Mutating a nanobody against a RelE/StbE family toxin

The target was a RelE/StbE family addiction module toxin from Lachnospiraceae.

Target sequence: MYEIIFYEDADGYSSIADYIYTLKKKAATDKSSRINLNKIIAFLDLLQEYGTRIGEPVTKHVNGDIWELRPLKNRILFACYKNNTFILLHYFTKKTKKLPQKELEQALRNLNNFKERNG

Starting nanobody, numbered sequentially along its chain: QWQLVESGGGLVQAGGSLRLSCTASGFTLGIFPNGWYRQTAGNEREWVAFIFRDGDTQYADSVKGRFTISRDNAKNTVYLQMNSLKPEDTAVYYCATFGRRGGRGNIYWGQGTPVTVSS

Predicted structure:
């Protein structure tokens, strides 16, 4: 099985973990939050089990080291690190078919920051 | 021991329909995610349709609105209903199960069923 790590900024904050936590808080009373949470968990389990071999519809290659996990309208940008680990870098909600350049740039900044801290 | 067998392929005119079947033996198909894929000579295998453990479905853009994946747990079978077929749909179609045996994930493939769509 692959290891999954959440990117944290210099203050120890992970926007992805915060988003998942927010969904968990709402899941008992909000059907949309429950459906989103369950799909994110299912896709992370598939990523952990198969890596990027699972392919579409679960994962898609974006650019260079960056891949995209695609649970419903959520997009989680990630990279492979040291062959057996995926680092979850950045999330956004899909509004168009094309990945916005600003979201890719944020994921690349986060990956660079991660590598600077961890080698 | 674990086997997937596809059937239902053949020659059909453009605009026609076919129903592909994929029957599992040696395991229960419905407790795993399943998918349909297709391949033309000299190209990589292409994702077509996916059905998750919970029964939710997703489709490649090229087949949305024309193809329907479904599962019959009593028959241990996953189906691909293909309507409004186009010559571009000509391929060998494979079903896959994203299963687990001995605590490890593996992708189980059928042998393929050829589909030819004539103009």

All structures and binding outcomes described here were computed, and none was measured in an experiment.

The first round combined R100K and G105P in the binder's CDR3 loop, where R100 formed a salt bridge with target E49 and G105 made a backbone hydrogen bond to the same residue. The variant ranked higher and became the parent sequence, the basis for further mutation. K100 kept the salt bridge, while P105 lay against target E49 and Y50. Proline may have added packing and stiffened the loop, but neither mutation was tried alone.

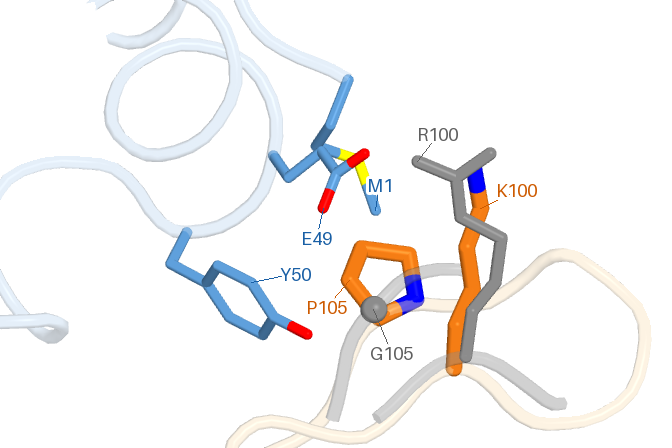
Binder mutations G105P and R100K, with old side chains in gray, new ones in orange, and target M1, E49 and Y50 in blue. The close-ups each come from a single predicted structure, whose polar contacts are dashed; the description keeps to bonds found in a majority of the models.

Round two paired F98W with P105N. Binder F98 rested against target Y50 and I54 and made a backbone hydrogen bond to Y50, while P105 touched target E49 and Y50. The result was a far poorer predicted binder and was dropped. It had no reliably modelled binding mode. Either the bulkier tryptophan or the loss of proline could have been responsible.

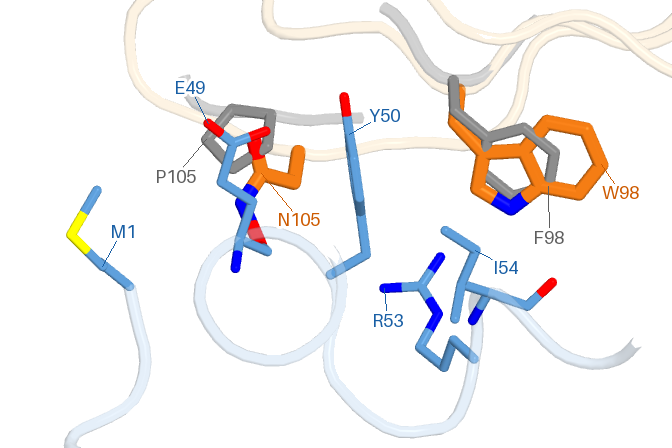
Binder F98W and P105N, with target E49, Y50, R53 and I54.

Next came G99E, at a CDR3 glycine whose backbone hydrogen-bonded to target Y50. This variant ranked far lower than the parent sequence and could not be placed on the target with confidence. Glycine fits tight spaces and unusual backbone angles, and the loop may have needed either property.

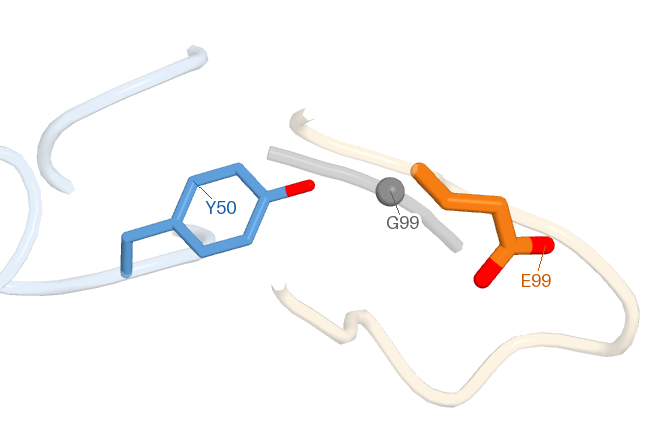
Binder G99E, with target Y50.

In round four, P33V replaced a CDR1 proline that only grazed target L46. Binding was expected to be much weaker, and the proline stayed. No dependable complex emerged. So slight a contact hardly explained the loss, and the proline may instead have shaped its loop.

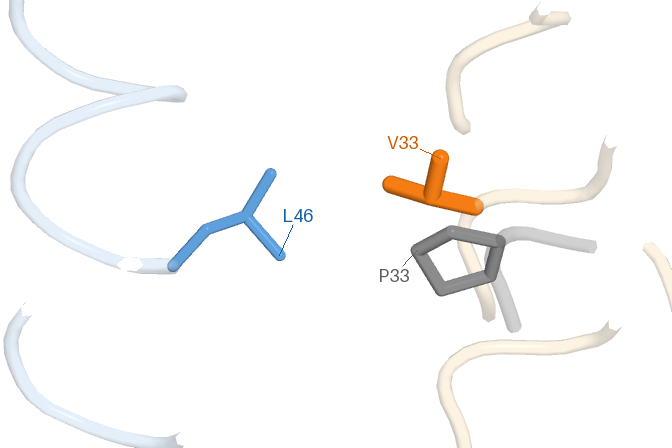
Binder P33V, with target L46.

Round five tried Q58M in CDR2, where the glutamine leaned on target P57. The ranking was essentially unchanged, and the parent sequence was retained. Methionine touched target F43 as well as P57, binder Y37 gained a hydrogen bond to the backbone of target E56, and binder F52 met target K39. These extra contacts brought no predicted advantage.

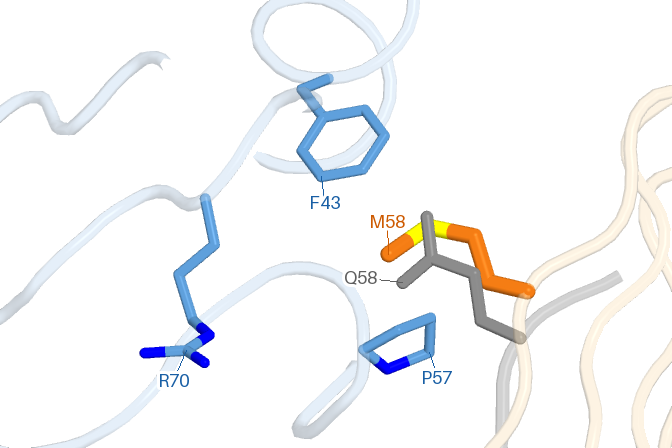
Binder Q58M, with target F43, P57 and R70.

The same glutamine, beside target P57, was then changed by Q58R. This gave a better predicted binder, which became the parent sequence. Arginine lay against P57 just as glutamine had, so the contacts left the gain unexplained.

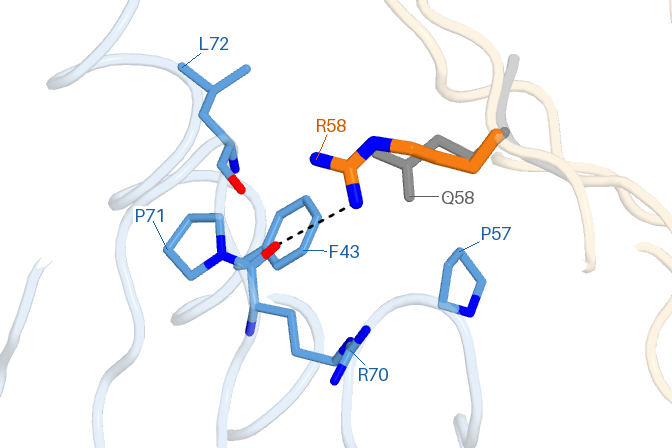
Binder Q58R, with target F43, P57, R70, P71 and L72.

In round seven, F98G replaced the binder ring that sat against target Y50 and I54. The variant ranked far lower and was set aside. Glycine only brushed Y50, although binder F50 now reached target I54 and binder N106 hydrogen-bonded to target R53. These additions apparently could not replace the phenylalanine's packing and backbone hydrogen bond.

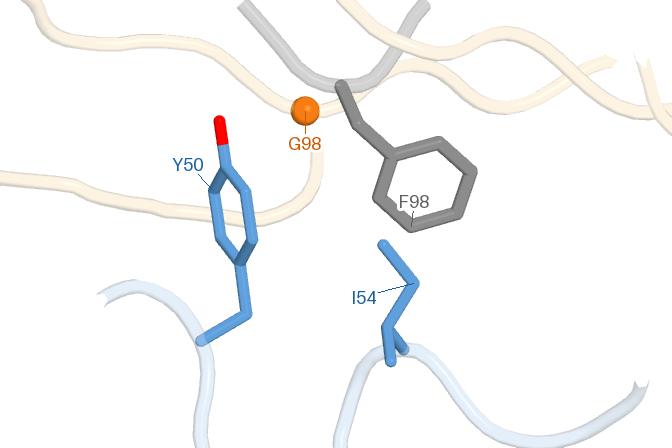
Binder F98G, with target Y50 and I54.

Round eight introduced I107M at a CDR3 residue in contact with target Y50. A much weaker binder was expected, with no well-defined position on the target, so isoleucine remained. Both side chains are hydrophobic, which suggested that isoleucine's branched, less flexible shape mattered.

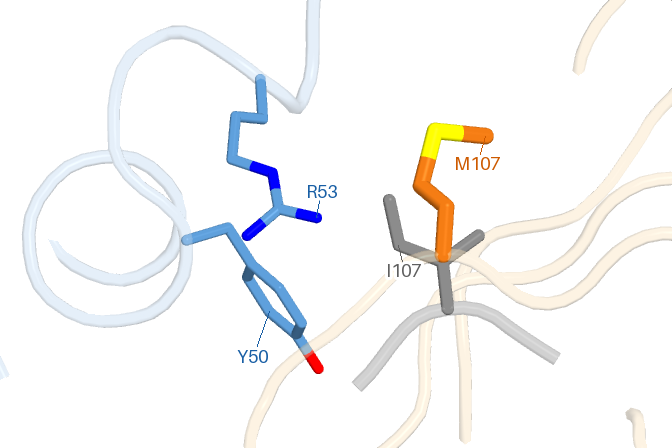
Binder I107M, with target Y50 and R53.

P105K followed, exchanging the binder proline that lay against target E49 and Y50. It ranked far below the parent sequence. Lysine might in principle have paired with E49, but no trustworthy arrangement was predicted. The loop may have depended on proline's compact ring.

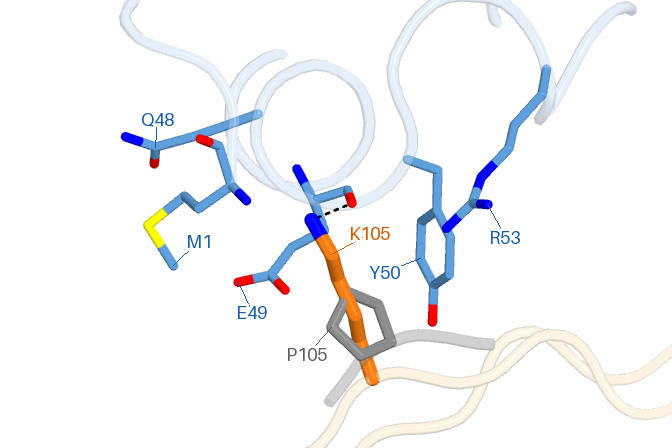
Binder P105K, with target Q48, E49, Y50 and R53.

Round ten tried P105L at the same contact with target E49 and Y50. This was also a far poorer predicted binder than the parent sequence, and its placement was uncertain. Hydrophobicity alone seemed insufficient. Since glycine and proline had both been accommodated, the position probably favored little bulk or a particular backbone turn.

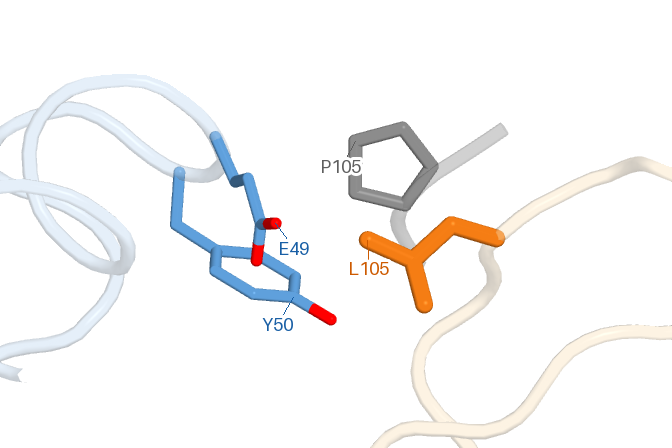
Binder P105L, laid onto the earlier design's pose, with target E49 and Y50.

Round eleven combined R58N and P105S, altering the binder's contacts with target P57 and with target E49 and Y50, respectively. The pair ranked far lower and was discarded. No convincing complex was modelled. Losing proline was a plausible cause given the earlier rounds, but the asparagine's share could not be separated.

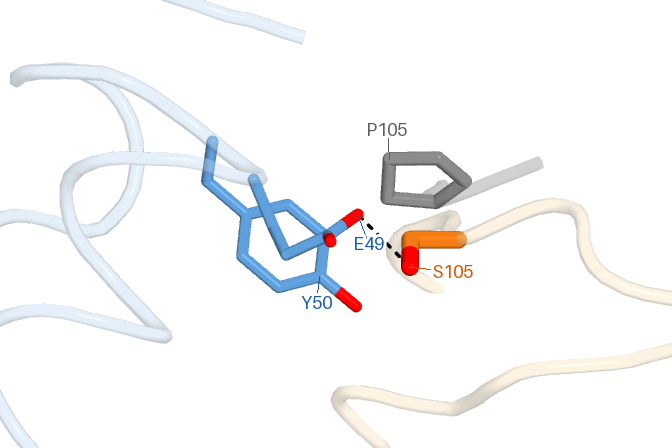
Binder P105S, with target E49 and Y50.

In CDR2, D54Y then replaced an aspartate that formed a salt bridge with target K39. The variant was expected to bind much more weakly than the parent sequence, and its orientation was unresolved. Removing a negative charge beside the lysine was the likely cost, perhaps compounded by tyrosine's size.

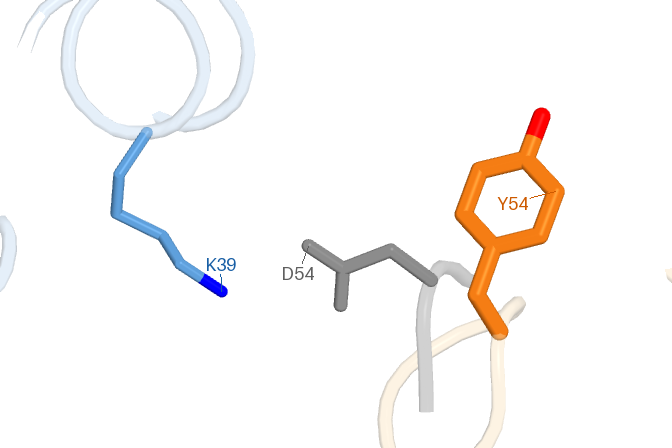
Binder D54Y, with target K39.

Round thirteen made F52I, at a CDR2 ring nestled among target F43, L46, P57 and V58. It produced a far poorer predicted binder and was not kept. The new contacts could not be assigned reliably, but the smaller isoleucine probably could not span this hydrophobic patch as a flat ring did.

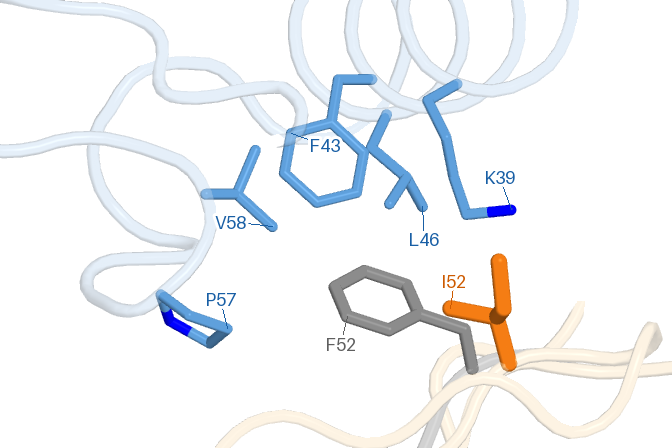
Binder F52I, with target K39, F43, L46, P57 and V58.

R58Y next exchanged the binder arginine lying against target P57. It ranked lower, and arginine stayed. Tyrosine still touched P57, as glutamine, methionine and arginine all had, so that contact did not account for the differences among them.

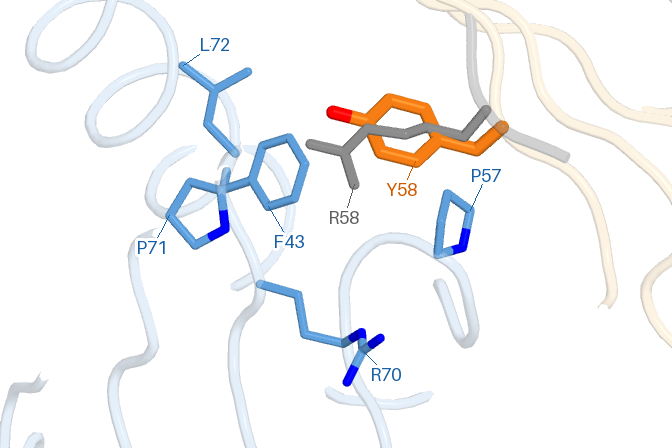
Binder R58Y, with target F43, P57, R70, P71 and L72.

Round fifteen joined F98Y with N106P. Both original binder residues made backbone hydrogen bonds to target Y50, and F98 also pressed against target Y50 and I54. Predicted binding was far weaker than for the parent sequence, with no credible bound structure. The added hydroxyl may have suited the site poorly, or proline may have distorted the backbone near Y50.

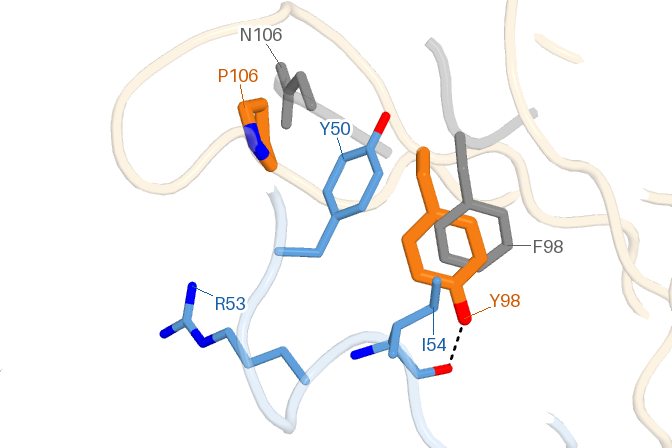
Binder F98Y and N106P, with target Y50, R53 and I54.

In round sixteen, D56Y and I107W replaced a binder aspartate salt-bridged to target K39 and the isoleucine against target Y50. The variant ranked far lower and was abandoned. Y56 contacted target K39, F43 and L72, and W107 met target I54. Binder R53 gained a salt bridge to target E49, and binder F98 touched target R53. However, binder F98 and G99 lost their backbone hydrogen bonds to target Y50, K100 lost its salt bridge to target E49, and binder R58 approached the like-charged target R70. Together the larger rings seemed to have shifted the interface at the expense of its polar anchors.

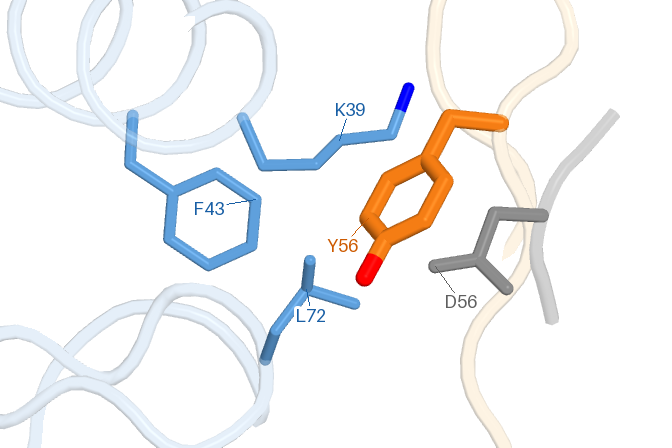
Binder D56Y, with target K39, F43 and L72.

Round seventeen made R53V in the binder's CDR2, where the arginine had no persistent contact with the target. The variant ranked higher and was carried forward. Valine made no lasting contact either, but binder R58 gained a hydrogen bond to the backbone of target P71. The benefit was probably indirect, perhaps through a change in how the loop sat.

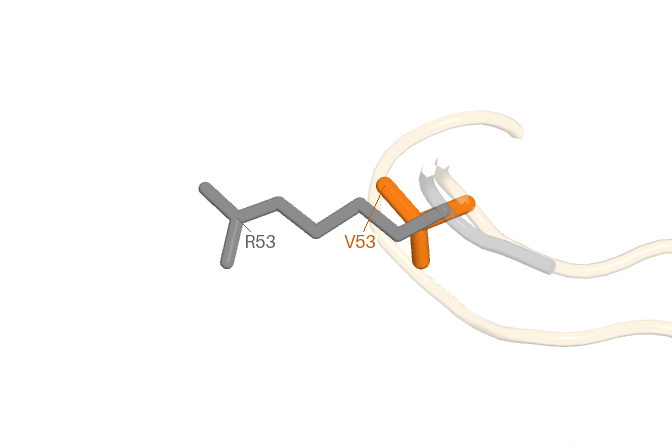
Binder R53V, with no target residue close enough to be drawn.

The best design overall carried R53V, Q58R, R100K and G105P. It ranked far higher than the starting nanobody, although its interface was predicted with only moderate confidence.

Final sequence: QWQLVESGGGLVQAGGSLRLSCTASGFTLGIFPNGWYRQTAGNEREWVAFIFVDGDTRYADSVKGRFTISRDNAKNTVYLQMNSLKPEDTAVYYCATFGKRGGRPNIYWGQGTPVTVSS

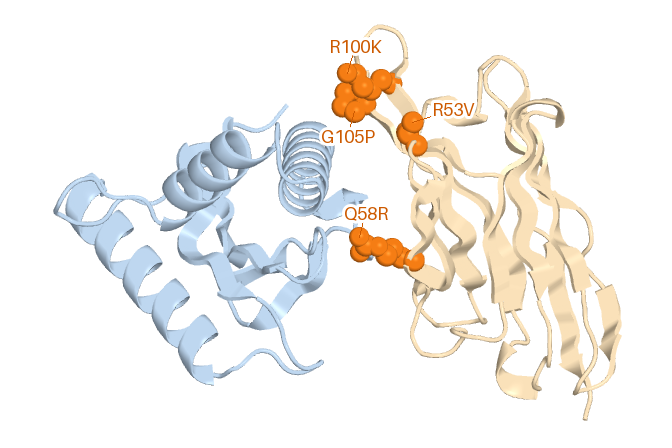
The whole final complex, with the target in pale blue, the binder in pale orange, and side chains that differ from the start as orange spheres.

The predictions favored a binder that engaged two parts of this target. Around target E49, Y50, R53 and I54, they favored a closely fitted CDR3: phenylalanine at 98 and glycine at 99 with their backbone hydrogen bonds to Y50, a positive side chain at 100 facing E49, compact proline at 105 and branched isoleucine at 107. In CDR2, they favored an aromatic ring at 52 over the hydrophobic patch around target F43, and aspartates facing target K39 at 54 and probably 56, which was never changed alone. Arginine did best at binder position 58, where it ultimately hydrogen-bonded to the backbone of target R70 and P71 despite the nearby positive charge of K39. Valine was preferred to arginine at binder position 53, and binder W47 and F50 covered target P57 but went untested.

The changes to avoid, on these predictions, were replacing the binder's prolines at 33 and 105 or its glycine at 99, removing the rings at 52 and 98, and adding bulk at the cost of salt bridges and backbone hydrogen bonds.